Tuning a nanobody against a blue copper domain protein

A tyrosine in a surface loop is the most distinctive residue of this site, with a stretch of proline, histidine and phenylalanine nearby. The target is a blue (type 1) copper domain-containing protein from unclassified Gemmatimonadota, possibly just one domain of it, and the binder is a 119-residue nanobody. Every structure here is a model, and every gain, loss or tie is a computed estimate rather than a measurement.

Target sequence: MPLHLKRFAPWFHGAGRTSVPPAAVAGVAADVRMAIYKFGTDSVTIAAGQAVRWINDDPVEHTVTFDGTEGGSPVLPHNGTFIHRFDKPGRYTYHCTPHPFMKGVVIVK

Starting nanobody: QVQLAETGGGLVQPGGARTLSCAASESISNALVAGWYRQAPGKPRELVAEILKDGKTNYGDSLKGRFTISRDNAANTVNLQMNNLAPEDTALYYCNALYPLDGEPKLYWGQGTQVTVSS

The predicted pose of the binder on its target:
Amino acid sequence: MPLHLKRFAPWFHGAGRTSVPPAAVAGVAADVRMAIYKFGTDSVTIAAGQAVRWINDDPVEHTVTFDGTEGGSPVLPHNGTFIHRFDKPGRYTYHCTPHPFMKGVVIVK
Amino acid sequence: QVQLAETGGGLVQPGGARTLSCAASESISNALVAGWYRQAPGKPRELVAEILKDGKTNYGDSLKGRFTISRDNAANTVNLQMNNLAPEDTALYYCNALYPLDGEPKLYWGQGTQVTVSS
Repeated sequence: MPLHLKRFAPWFHGAGRTSVPPAAVAGVAADVRMAIYKFGTDSVTIAAGQAVRWINDDPVEHTVTFDGTEGGSPVLPHNGTFIHRFDKPGRYTYHCTPHPFMKGVVIVK
Repeated sequence: QVQLAETGGGLVQPGGARTLSCAASESISNALVAGWYRQAPGKPRELVAEILKDGKTNYGDSLKGRFTISRDNAANTVNLQMNNLAPEDTALYYCNALYPLDGEPKLYWGQGTQVTVSS
């Protein structure tokens, strides 16, 4: 009986599918992927009141650690995410704490 | 172009020890980070250990201090000492190194060396 309610999912279900982008989150204006010891978009520009989402694609743990007083993310495992909203215009530099050579900037207009 | 060559794999008995060595074709002291990863059949590749240019080390979870990474700048190698090996350590072990280039660092991988811990 080849009815396919469960089989309908092999190419549609999210388990094991890494090629499908994460669903959009309201208020997130940019995604920054961490891969190969690098912030994939090391400079991103957004408007005040918008957020950035970071996604760790590396098997190693990373952080988003702001160089100013904003703090940062917890330790992000593989597939871990961090969302931060920026309310004031400015230039917000950041790095990865375990890998300080990883650097990025959010420009908020 | 950087080439990385792993040696030291093979068959080992439970409780045994083994040193893996990764020889680099470029000065390893210039790498931003160099390290060892492993991949067991049916599992994703995972960090074992890494060493940064300044000598700071990071280790994968659950290794309980059994594994130690070191860098030998004179021999141009990155080495992994593995102690008290168990069957769950059976995997293909890869070294890698991230070398700076003019504005765009590049990650190089070795071909891997098999470590098999008998049951």

Numbering runs sequentially along each chain, with no antibody scheme, and both chains happen to have a Y37. In the starting model, target Y37 lay against binder V33 and L98 and formed hydrogen bonds with binder Y37 and E50. E50 also bonded to target H99, while binder L32, V33 and L98 gathered around target F101. Binder L107 met target I36, and binder E104 formed a salt bridge with target K38. In the framework, binder Y37 and L47 rested on target P59 and V60, respectively, and binder D61 sat near the like-charged target E61.

All changes below are in the binder. Each candidate was compared with its parent, the best design up to that point, beginning with the starting nanobody.

The first candidate, L52Q in CDR2, ranked far worse. The leucine had only grazed target P98, H99, P100 and F101. Glutamine made a hydrogen bond to the P98 backbone, and the binder moved. A polar amide probably suited this patch of rings less well than leucine, even with the new bond.

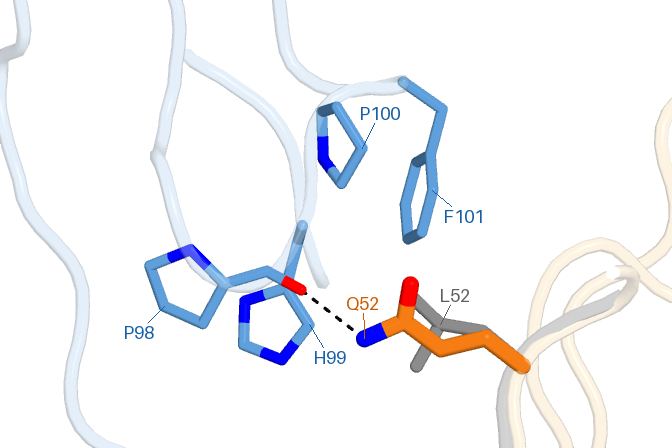
L52Q beside target P98, H99, P100 and F101, with the old side chain in gray, the new one in orange and target residues in blue. Dashes in these pictures mark polar contacts in a single prediction; the text goes by what most predictions agree on, which may be fewer bonds.

L101R, D102G and K106V together were predicted to be neutral, and the parent was kept. None of these CDR3 positions touched the target consistently before or after, which may be why such a substantial change in charge mattered so little.

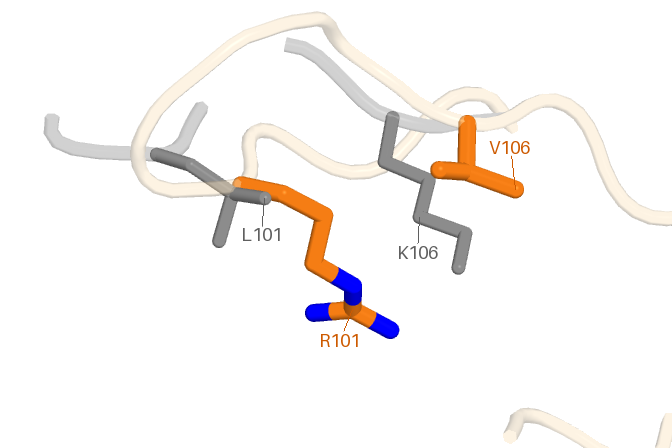
K106V and L101R, with no target residue close enough to be drawn.

With L52K, L98F and L107I, predicted binding was greatly reduced. The complex could not be modelled reliably, so the new contacts are unknown. The three leucines had bordered the target's P98 to F101 loop, Y37 and I36. A charge at 52 or a rigid ring at 98 could each have disturbed that largely nonpolar fit.

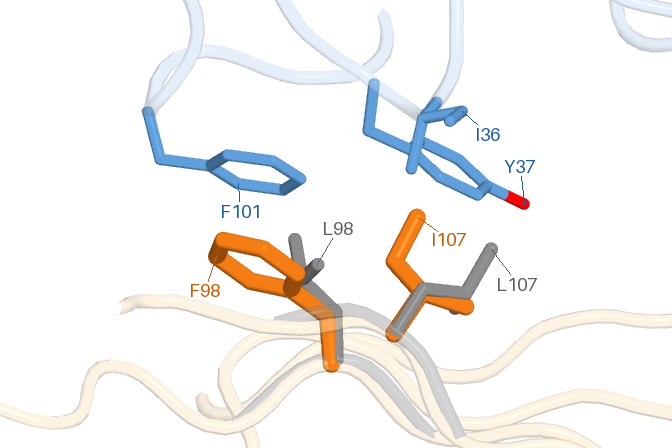
L98F and L107I, laid onto the parent's pose, near target I36, Y37 and F101.

L32M, V33H and L98Y were strongly disfavored by the calculation, which found no dependable binding mode. All three original side chains had touched target F101, and V33 and L98 had also touched target Y37. Two added rings may have crowded a space already lined with aromatics.

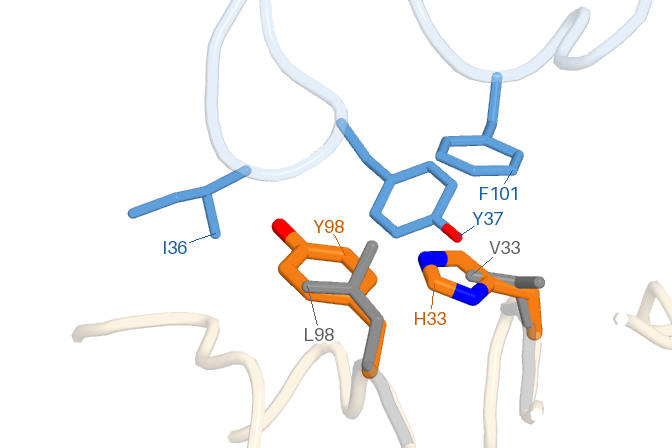
L98Y and V33H on the parent's pose, with target I36, Y37 and F101.

Next came L32I, L52P, L98Y and L107F, and predicted affinity fell sharply. The binder's placement was again uncertain. This set replaced leucines along the hydrophobic surface from target F101 to I36, and proline could also have strained the CDR2 backbone. No single change can be blamed.

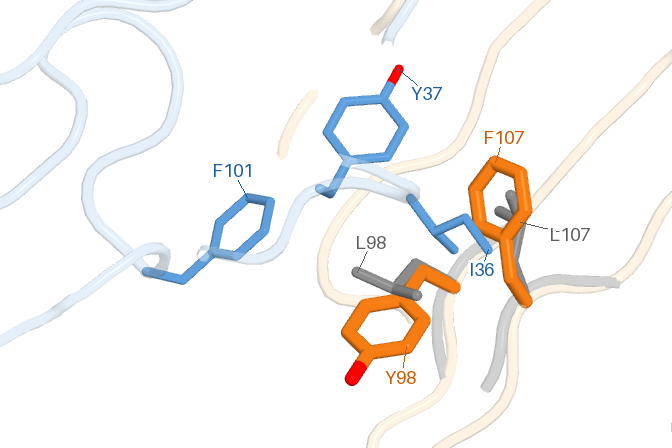
L107F and L98Y, overlaid on the parent's pose, beside target I36, Y37 and F101.

The combination of L98I, L101R, D102G and K106E ranked worse. Leucine 98 had reached both target Y37 and F101, whereas isoleucine, which branches closer to the backbone, kept only Y37. E106 brushed target I36, and 101 and 102 stayed clear of the target. The lost F101 contact is a plausible cause, though an acid beside a nonpolar residue may have contributed.

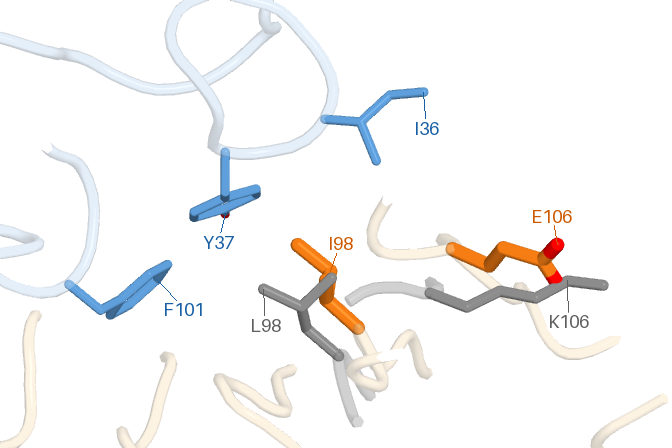
L98I and K106E near target I36, Y37 and F101.

L52M alone was predicted to be deleterious, though less so than glutamine. Methionine settled against target H99 in place of leucine's light touch along the loop, and the binder shifted. Staying hydrophobic seemed to limit the cost, but the flexible, unbranched chain apparently did not reproduce leucine's fit.

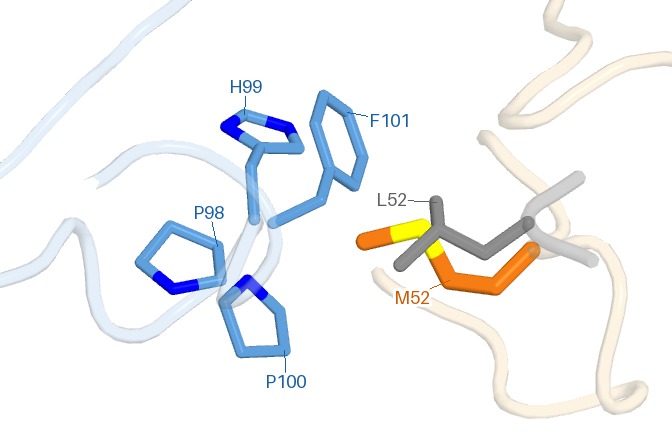
L52M next to target P98, H99, P100 and F101.

For E50N, L52P and K56F, all in CDR2, predicted binding was much reduced, and no trustworthy complex emerged. E50 had bonded to both target Y37 and H99, while L52 and K56 had skimmed the loop around target P98. Asparagine is shorter than glutamate and uncharged, so it may have failed to bridge those partners, although the other changes confound the comparison.

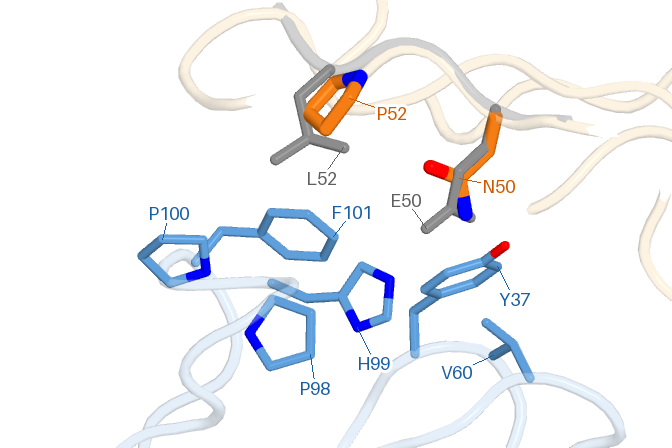
E50N and L52P on the parent's pose, with target Y37, V60 and P98 to F101.

A candidate with T57K, L98I and D102G ranked below the parent. Positions 57 and 102 had no lasting contact in either design. I98 once more held target Y37 and let go of F101, adding support to the idea that this loss was costly in this parent.

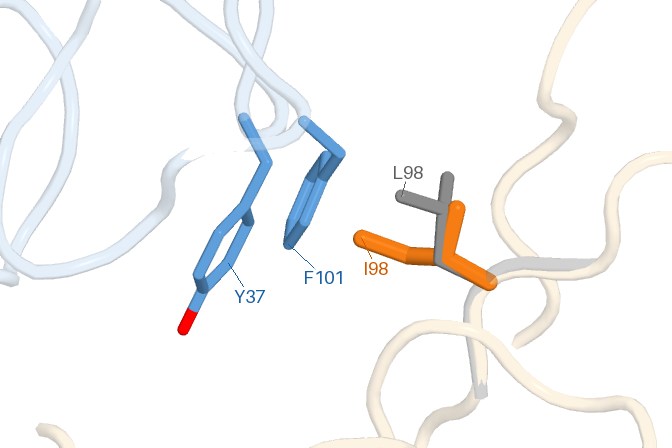
L98I near target Y37 and F101, with the old binder laid onto the new pose.

Predicted affinity fell steeply with K56V, L98W and E104Y, and the model gave no reliable position for the binder. Tryptophan may have been too bulky beside target Y37 and F101. The set also removed the acid paired with target K38 and the lysine that had grazed target P98.

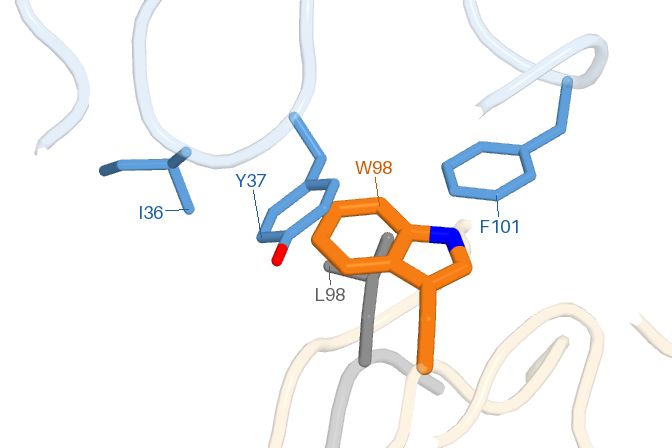
L98W with target I36, Y37 and F101.

E50G, K56S, N58Y and L107F ranked far worse, also without a credible complex. Glycine left no side chain for the bonds to target Y37 and H99. Meanwhile, large rings replaced N58, which had lightly met target P98 and H99, and L107, which had covered target I36. Either lost bonds or crowding could account for the result.

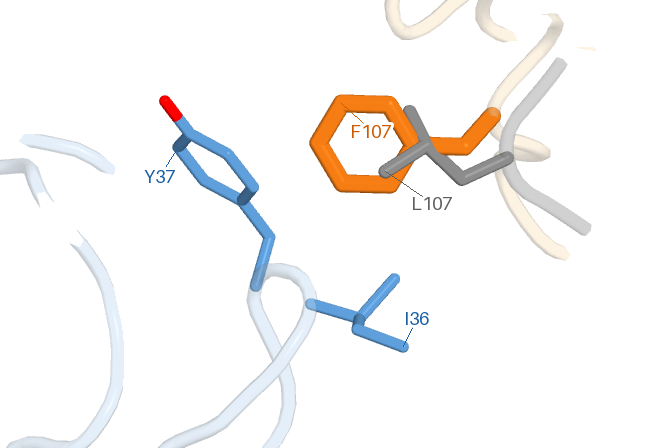
L107F beside target I36 and Y37.

The calculation strongly disfavored E50D, K56R and N58Y and could not place the binder with confidence. Aspartate and arginine preserved the original charges, so charge alone was not enough. Aspartate may have been too short to reach target Y37 and H99, or tyrosine too large beside target P98.

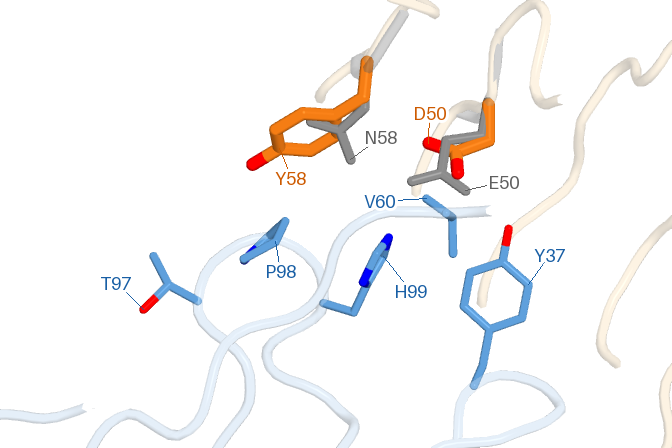
E50D and N58Y, laid onto the parent's pose, near target Y37, V60, T97, P98 and H99.

With L32W, L98K and L107M, predicted binding was reduced. W32 maintained the contact with target F101. K98 lost F101 but stayed against target Y37 and bonded to the backbone of target I36 and Y37, while M107 moved from I36 to Y37. The new bonds apparently did not repay the altered packing or the cost of partly burying a charge.

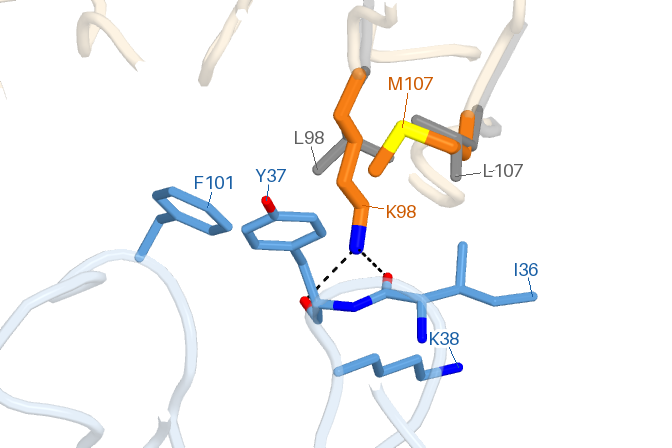
L98K and L107M with target I36, Y37, K38 and F101.

L32V, E50Y and E104D were predicted to be highly deleterious, and the binding mode was unresolved. Shorter side chains now occupied the positions that had reached target F101 and K38. A bulky tyrosine also replaced the glutamate linking target Y37 and H99, and probably could not bond in the same geometry.

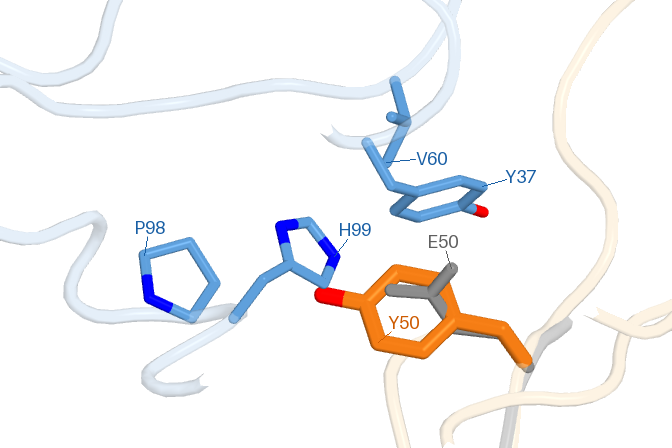
E50Y on the parent's pose, among target Y37, V60, P98 and H99.

K56T, N58D, L98G and E104L ranked much worse, with no convincing model of the complex. Glycine removed the side chain that had met target Y37 and F101, and leucine could not form a salt bridge with target K38. Those losses seem likelier causes than altering the light CDR2 contacts near target P98, but they were not tested separately.

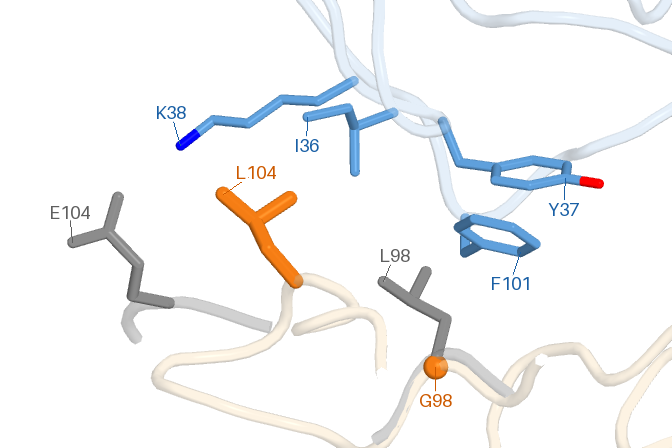
E104L and L98G, overlaid on the parent's pose, near target I36, Y37, K38 and F101.

With A34S, N96M, D102G and K106V, predicted binding was improved, and this candidate became the parent. N96 in CDR3 had made no regular contact, but methionine reached target Y37 as the binder shifted. The other three positions stayed off the target. A long nonpolar side chain against the tyrosine ring is an appealing explanation, especially as D102G and K106V had been part of a neutral set. Still, A34S could have helped indirectly, and all four were carried forward.

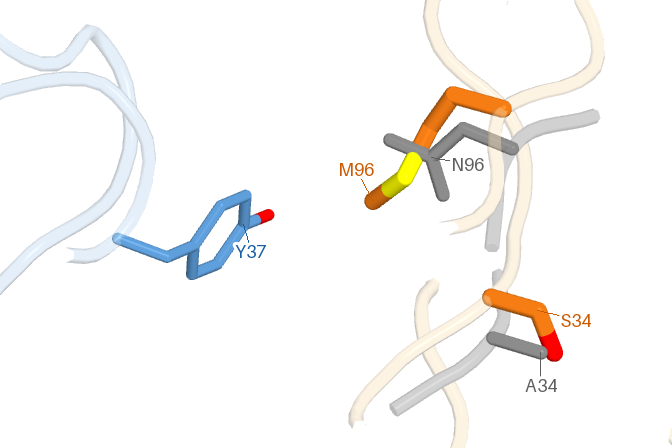
N96M and A34S with target Y37.

On that parent, P105N raised predicted affinity and was kept. The proline had not engaged the target, and asparagine only just reached target Y37. Elsewhere, binder K56 came to rest against target P98. So slight a local contact hardly explains the gain, and releasing proline's backbone constraint may have let CDR3 and the rest of the binder settle better.

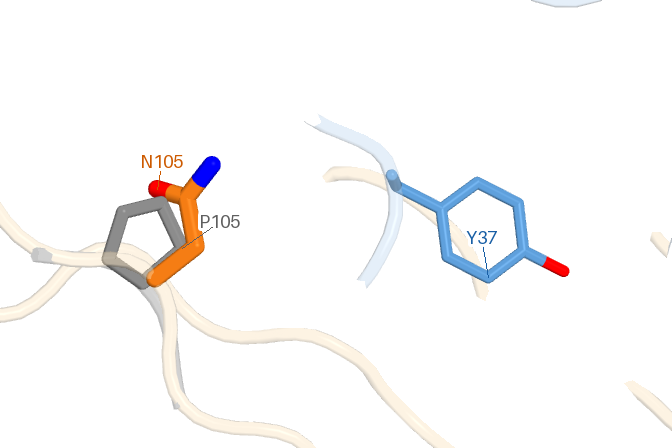
P105N near target Y37, with the old binder laid onto the new pose.

L52A ranked far worse than this new parent, in which L52 sat firmly against target H99 and F101. Alanine reached neither, and the binder moved. Binder V33 lost target F101, and binder K56 lost both its contact with target P98 and a hydrogen bond to the target T97 backbone. Leucine therefore seemed to support its neighbors as well as make its own contacts.

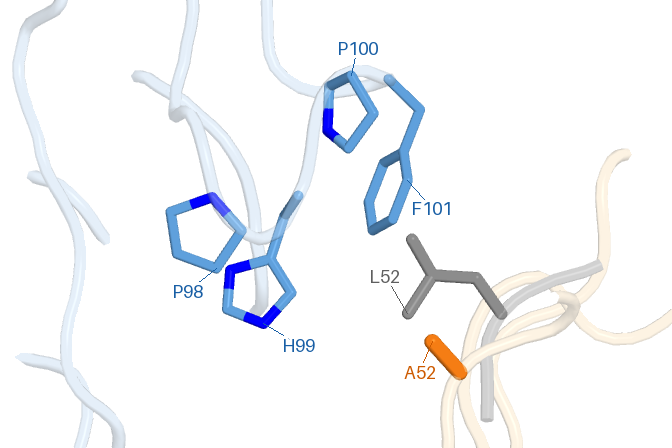
L52A beside target P98, H99, P100 and F101.

L98I, L101R and L107G were favored by the calculation, and all three were kept. Position 98 traded target F101 for I36 while retaining target Y37. L107 had lain against target W11 and I36, whereas glycine only skimmed target K6 and I36, and R101 stayed clear. In the shifted complex, binder N105 nestled against target I36 and bonded to its backbone, while binder K56 gained target P100 and lost its T97 bond. Removing the side chain at 107 may have let CDR3 close in around I36. That could explain why L98I, present in two worse candidates earlier, was acceptable here, although no change was isolated.

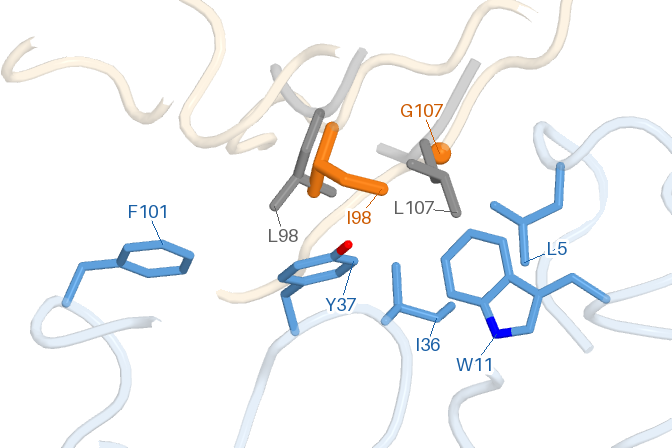
L98I and L107G with target L5, W11, I36, Y37 and F101.

That candidate was the best overall and ranked far better than the start, with a confidently modelled interface. It carried A34S, N96M, L98I, L101R, D102G, P105N, K106V and L107G.

Final nanobody: QVQLAETGGGLVQPGGARTLSCAASESISNALVSGWYRQAPGKPRELVAEILKDGKTNYGDSLKGRFTISRDNAANTVNLQMNNLAPEDTALYYCMAIYPRGGENVGYWGQGTQVTVSS

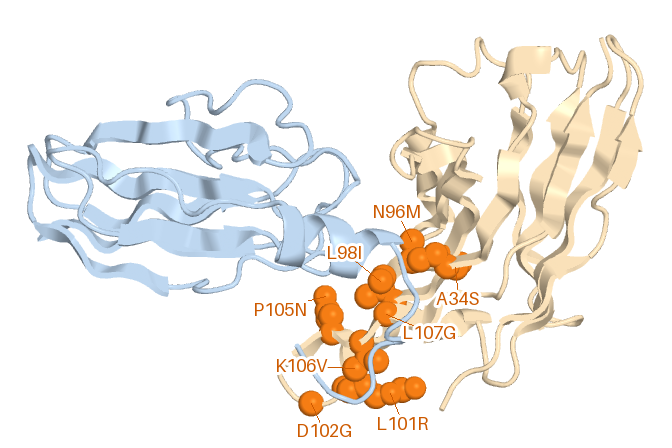
The whole final complex, with the target in pale blue, the binder in pale orange and side chains that differ from the start as orange spheres.

For this target, the predictions favored surrounding its Y37 with aliphatic side chains, here binder V33, M96 and I98, while binder Y37 and E50 supplied hydrogen bonds. E50 also held target H99, and every candidate that replaced it ranked far worse, though always alongside other changes. Target F101 was covered by binder L32, V33 and L52. The evidence was clearest for leucine at 52, since polar, unbranched and smaller replacements each lowered predicted binding on their own.

Around that center, the favored design laid binder K56 along target P98 and P100 and bonded binder N58 to the P98 backbone. Its CDR3 combined a glycine at 107 with an asparagine at 105 that bonded to the backbone of target I36 and Y37 and rested against I36 and K38. Binder V106 and W109 met target H4 and W11, and the framework kept its contacts with target P59 and V60. The E104 salt bridge was no longer among the contacts, and binder D61 remained near target E61, an untested possible repulsion.

The predictions argue against replacing E50 or L52 and, less directly, against an aromatic, lysine or glycine at 98. They also caution against adding a hydrogen bond at the expense of hydrophobic fit. They favor preserving the CDR1 and CDR2 contacts and letting CDR3 fit closely around target I36 and Y37.